Client: What is the target, and where does the binder sit?

Consultant: It is an ABM domain-containing protein from Hahella, possibly one domain of a longer chain. The site spans helices, strands and adjoining loops. The structures and all effects on binding are a model's predictions, plausible but unmeasured.

Client: The target sequence is: MSQIVELVTFKLLPSADKGAFAQASEGVNAFVRDREGFLYRSLCENPKENSWTDIVYWRDMDAAKQAGEMFMTSELTRGFMSYIDPTSVTMRHLQVANDSGCSTTA

The starting design, an 88-residue minibinder, is: QNELVEKLIKAIRRLVEKFPDPEAKEEAEAMLEKFEKIIKELMEEARENGSDDDEEEYQAFHIRFLAGVFIIWILVKLKKAKKKKKKQ

Modelled complex:
Amino acid sequence: MSQIVELVTFKLLPSADKGAFAQASEGVNAFVRDREGFLYRSLCENPKENSWTDIVYWRDMDAAKQAGEMFMTSELTRGFMSYIDPTSVTMRHLQVANDSGCSTTA
Amino acid sequence: QNELVEKLIKAIRRLVEKFPDPEAKEEAEAMLEKFEKIIKELMEEARENGSDDDEEEYQAFHIRFLAGVFIIWILVKLKKAKKKKKKQ
């Protein structure tokens, strides 16, 4: 029943253009917005380590698993993945124990 | 699951054999060796930790994502290598 945080850390290929990568990330936004159980996404850069972390919140692990299966074949995400150095990827799923909530209507 | 990983690696190896340029092929082979090592280590860690259903699914998810990123990388490299050969 806990929300799940999906953390994917990676580096870009040496030839990658950061501007084009940022545009390709909009395809990932469009992809996750349509996924059942999607809550929030933030793509973060760590300039000191020359790395990136994509942080996605899902309602539960089932939502994350279903999205992950579709992610691999979606036309919307292909560009994003083409910039990533395949040997640099790490992935973790964490259970949310506590959060402050998103400040919205309530 | 081991069977799926073996099929994926075999298919990728056949893509590497299609590279027309020896330097590009050597680069692709070196990357494939790194990918195989990463997958082997992930599968060994899953075996050593003992499995429950959630741990096996996390590992399968991780492996599938890595394979996807690598397949895209190799296809882009293959397309570039074929363009360079055609210009000659």
């Amino acid at each position: 029943m806990s929300q799940i945080v999906e953390l994917v850390t990676f580096k870009l290929l040496p030839s990658a253009d950061k501007g084009a990568f940022a545009q390709a990330s909009e395809g990932v936004n469009a992809f996750v917005r349509d996924r059942e159980g999607f809550l929030y996404r933030s793509l973060c850069e760590n300039p000191k380590e020359n790395s990136w972390t994509d942080i996605v919140y899902w309602r539960d692990m089932d939502a994350a698993k279903q999205a992950g299966e579709m992610f691999m074949t979606s036309e919307l995400t292909r560009g994003f993945m083409s910039y990533i150095d395949p040997t640099s990827v790490t992935m973790r799923h964490l259970q949310v124990a506590n959060d402050s909530g998103c400040s919205t209507t309530a | 699951q081991n069977e799926l990983v073996e099929k994926l690696i075999k298919a990728i190896r056949r893509l590497v054999e299609k590279f027309p340029d020896p330097e590009a092929k050597e680069e692709a082979e070196a990357m494939l060796e790194k990918f195989e090592k990463i997958i082997k280590e992930l599968m060994e860690e899953a075996r050593e930790n003992g499995s429950d259903d959630d741990e096996e699914e996390y590992q399968a998810f991780h492996i599938r994502f890595l394979a996807g990123v690598f397949i895209i990388w190799i296809l882009v490299k293959l397309k570039k290598a074929k363009k360079k050969k055609k210009k000659q």

How do they meet?

Consultant: Mostly through the binder's third helix, while its second helix touches target T87. Each trial is compared with the parent sequence, the best design so far.

Client: What does F61W do?

Consultant: Predicted binding is essentially unchanged. In the binder's third helix, tryptophan keeps phenylalanine's contacts with target A64, K65, G68 and H93 but loses target M61. The larger ring seems tolerated without adding anything, so the parent sequence stays.

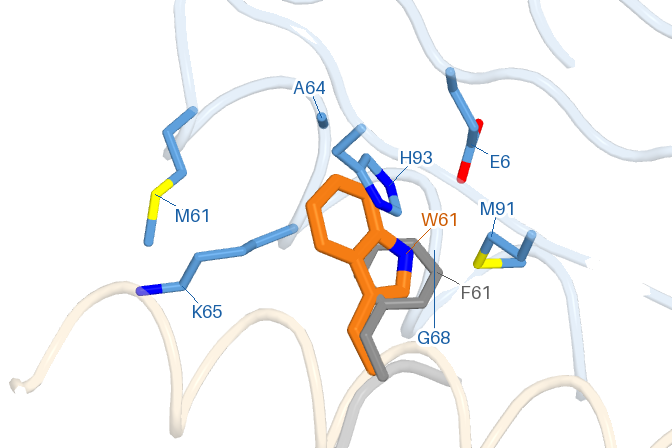
F61W beside target M61, A64, K65, G68 and H93, with the old side chain gray, the new one orange and target residues blue. The close-ups each come from a single predicted structure, whose polar contacts are dashed; some don't hold up in repeat predictions, and the text doesn't count them.

Client: And F70K?

Consultant: That is a large predicted loss. Binder F70 rests against P86 in the target, and with lysine the binder cannot be placed reliably. A charged chain is probably a poor substitute for a ring against proline's nonpolar surface.

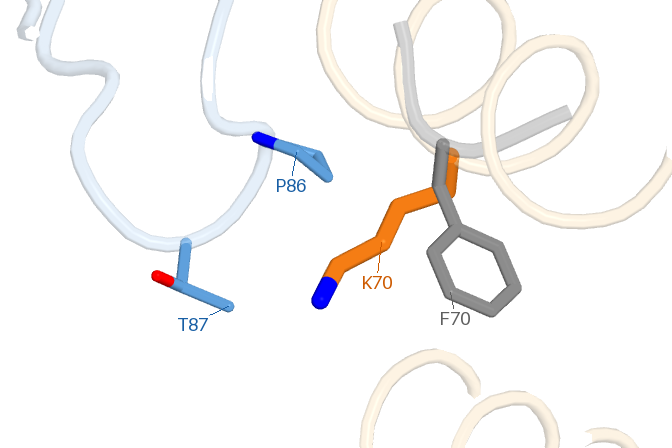
F70K with target P86 and T87.

Client: What about F65Y?

Consultant: It is expected to be a stronger binder and becomes the parent sequence. Tyrosine keeps the ring's contacts with target V8, F71, V89 and M91 and gives up M72, while binder H62 reaches target T90. The ring still suits this hydrophobic patch, though the contacts do not show what the hydroxyl adds.

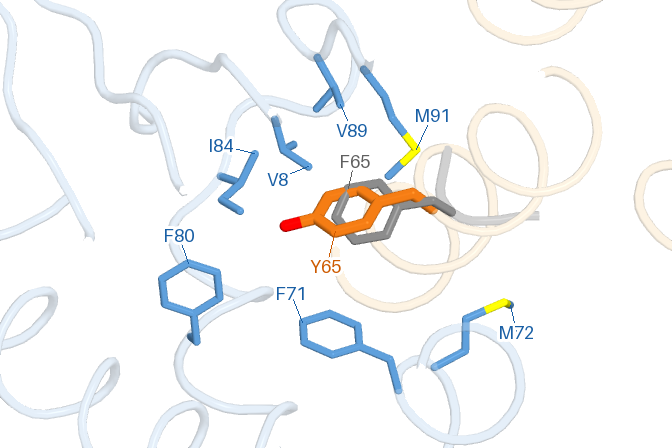
F65Y among target V8, F71, M72, V89 and M91.

Client: How does M31Q fare?

Consultant: It gives a predicted loss. Methionine, in the binder's second helix, lies against target T87, which glutamine only grazes. A polar amide may fit this spot less well.

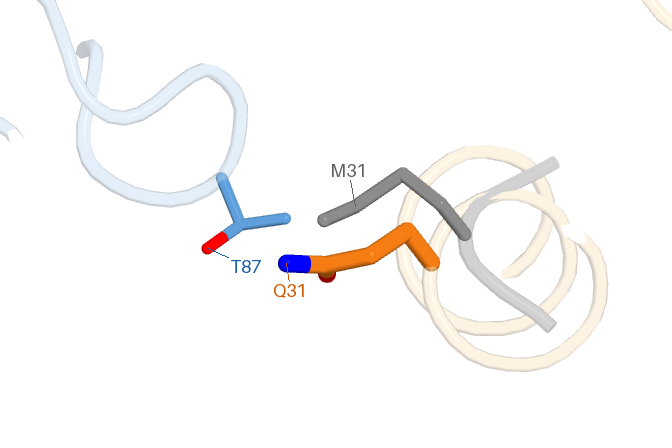
M31Q near target T87.

Client: And M31I?

Consultant: This is expected to be a much weaker binder. Isoleucine also scarcely reaches target T87, although binder R64 gains a contact with target E69. Hydrophobicity alone is evidently not enough; methionine's long, flexible shape may matter. The parent sequence keeps M31.

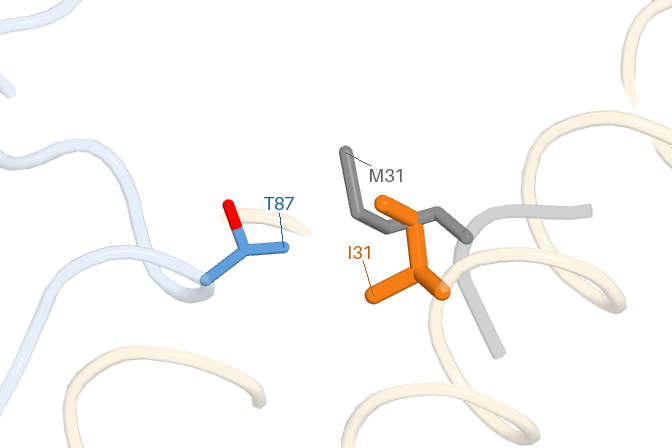
M31I near target T87.

Client: What happens with G68F?

Consultant: The prediction hardly moves, and the edit is dropped. The binder's glycine only brushes target M72 and M81, whereas phenylalanine lies against both, and binder Y65 and V69 also meet M81. There is room here, but filling it with a ring brings no clear benefit.

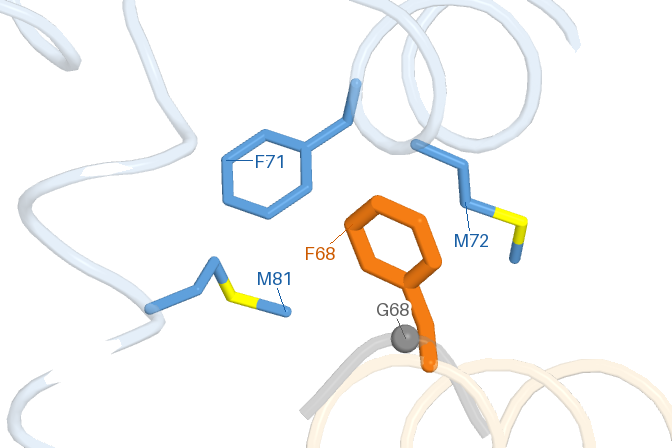
G68F with target F71, M72 and M81.

Client: And G68K?

Consultant: A predicted gain, which is carried forward. Lysine lies along target F71, M72 and M81 and forms hydrogen bonds to T77 and the backbone of F71 and S74. Binder E57 also gains contacts with target M61 and K65, and binder Y65 with target M81. Since phenylalanine fills the space without helping, lysine's hydrogen-bonding tip is the likely difference.

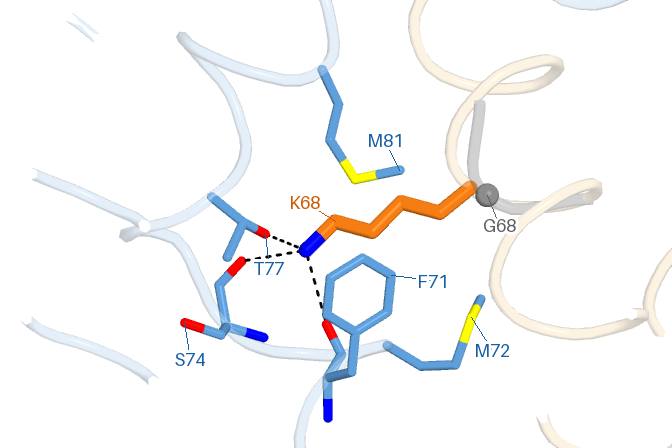
G68K with target F71, M72, S74, T77 and M81.

Client: What does I72P do?

Consultant: The predicted loss is large. Binder I72 sits against target R78, M81 and S82, and with proline no dependable binding arrangement emerges. Proline lacks the backbone hydrogen a helix needs, so it may distort the main binding helix as well as remove those contacts.

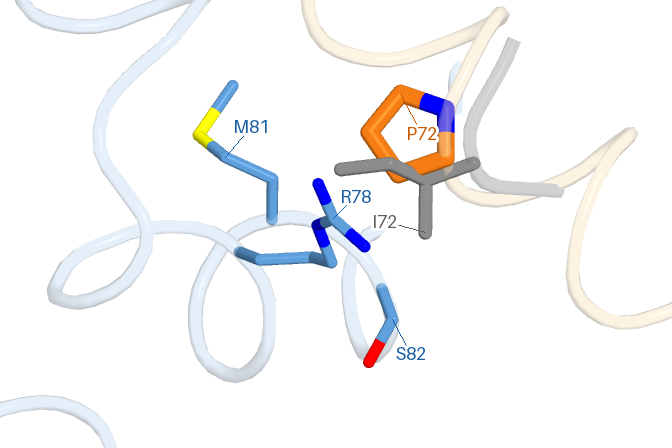
I72P with target R78, M81 and S82.

Client: How about I72K?

Consultant: It is expected to be a far weaker binder. Lysine keeps only target M81, and the binder shifts. Binder R64 forms a salt bridge with target E69 and binder Y58 a hydrogen bond with target H93, but binder E57 loses contacts. A positive charge near target R78 may be unfavorable, and both replacements suggest that isoleucine's hydrophobic fit matters. I72 stays.

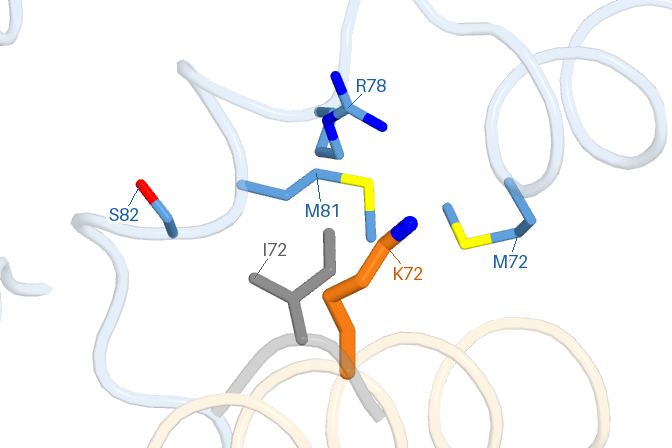
I72K with target M72, R78, M81 and S82.

Client: And F61M?

Consultant: This yields a predicted gain and the new parent sequence. By now binder F61 touches target E6, G68, M91 and H93. Methionine keeps H93 and trades the others for target M61, A64 and K65. A flexible chain may settle against that helix better than either ring. Binder M31 also loses target T87, so that contact alone probably cannot explain the earlier results at binder position 31.

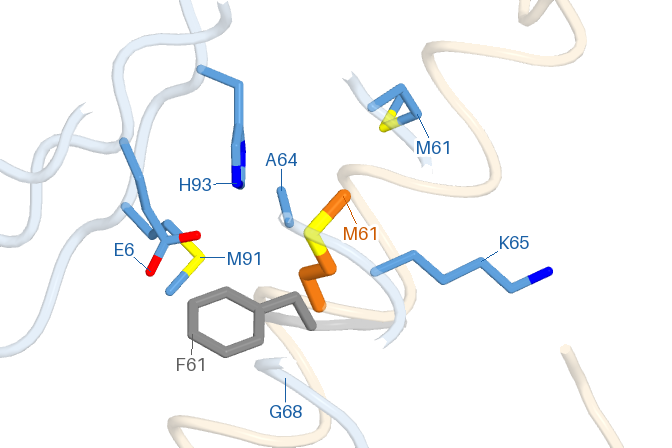
F61M among target E6, M61, A64, K65, M91 and H93.

Client: What comes of Y58R?

Consultant: A weaker binder is expected. Tyrosine, in the binder's third helix, touches target M61 and H93, while arginine holds only H93. Binder E57 loses target M61 too. Binder K68 gains a hydrogen bond to the backbone of target M72, but this apparently does not make up for the missing ring.

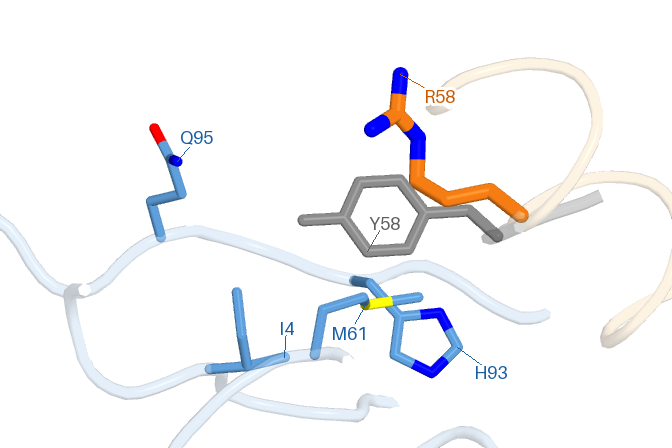
Y58R with target I4, M61, H93 and Q95.

Client: And Y65R?

Consultant: That brings a large predicted loss. Binder Y65 nestles among target V8, F71, M81, V89 and M91, and with arginine the binder's placement becomes uncertain. Burying a charge among these nonpolar side chains is probably too costly.

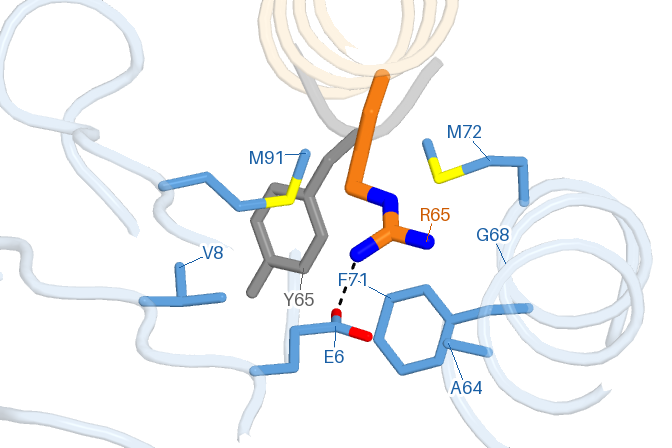
Y65R with target V8, F71, M72 and M91.

Client: What about Y58E?

Consultant: The result is a predicted loss. Glutamate still touches target M61 and H93, and binder H62 gains a hydrogen bond to the backbone of target V89, but binder E57 again loses target M61. With either charge doing worse, the aromatic ring seems preferred, and Y58 stays.

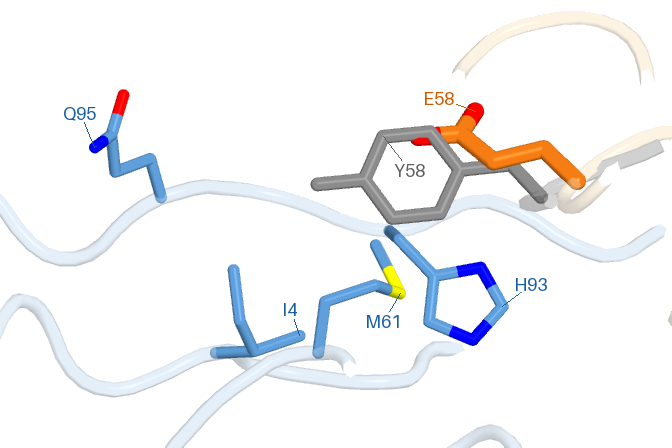
Y58E with target I4, M61, H93 and Q95.

Client: How does L66S do?

Consultant: It is expected to be a weaker binder, so leucine stays. Binder L66 leans on target V89, whereas serine only skims P86 and V89. Binder H62 picks up V89, but binder K68 loses its hydrogen bond to target F71. Serine is probably too small and polar to cover the valine.

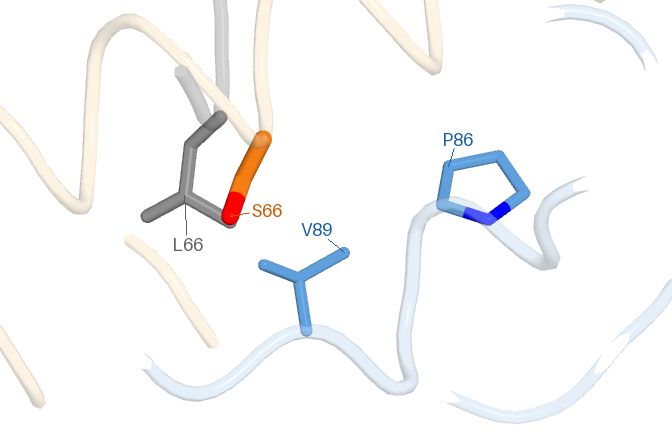
L66S with target P86 and V89.

Client: And V69M?

Consultant: The predicted loss is large, and the edit is not kept. Methionine retains the binder valine's contacts with target M81, I84 and P86 and adds V89. The contacts do not explain the outcome, though the longer chain may crowd a space suited to valine.

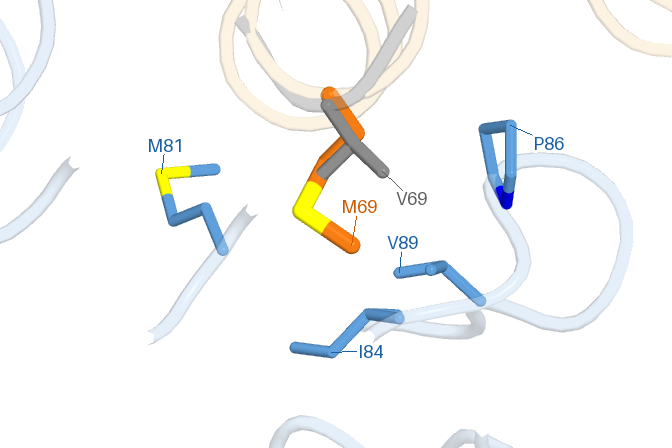
V69M among target M81, I84, P86 and V89.

Client: What does D54I change?

Consultant: Very little in predicted binding, so the parent sequence stands. The binder's aspartate just brushes target M61 and Q95, and isoleucine brushes only M61. Binder M31 regains target T87 without evident benefit. Binder position 54 seems too peripheral for this swap to matter.

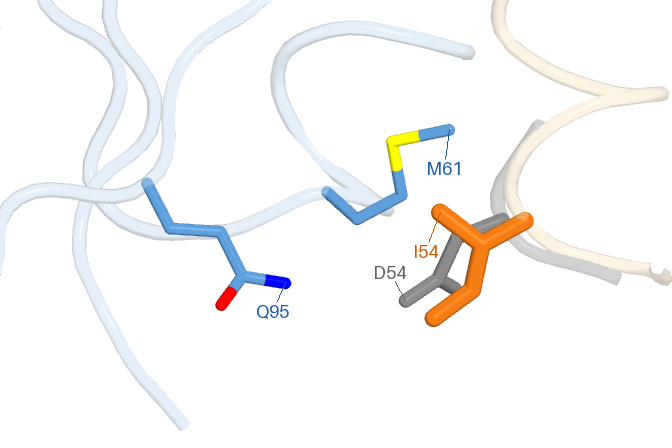
D54I near target M61 and Q95.

Client: Which design is best overall?

Consultant: The one carrying F61M/F65Y/G68K. It is expected to be a much stronger binder than the start, and its interface is predicted with confidence.

Its sequence is: QNELVEKLIKAIRRLVEKFPDPEAKEEAEAMLEKFEKIIKELMEEARENGSDDDEEEYQAMHIRYLAKVFIIWILVKLKKAKKKKKKQ

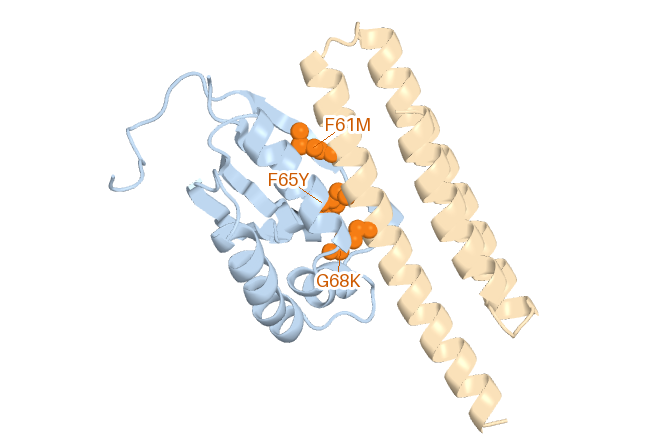
The final complex, with the target pale blue, the binder pale orange and the side chains that differ from the start as orange spheres.

Client: So what does this target want from a binder?

Consultant: The predictions favor a helix with well-fitted, mostly hydrophobic side chains. At binder position 65 they favor an aromatic ring, preferably tyrosine, against target V8, F71, M81, V89 and M91. Binder L66, V69, F70 and I72 cover the target surface from R78 to V89. Binder position 68 does best with lysine, which combines nonpolar contact with hydrogen bonds around target F71, S74 and T77. Near target M61 and H93, the binder does best with flexible methionine at 61 and tyrosine at 58. Methionine is also preferred at binder position 31, for less clear reasons.

They disfavor charges at binder positions 58, 65, 70 and 72, proline within the binding helix, a small polar residue at 66 and a longer chain at 69. Extra contacts alone do not guarantee a predicted gain.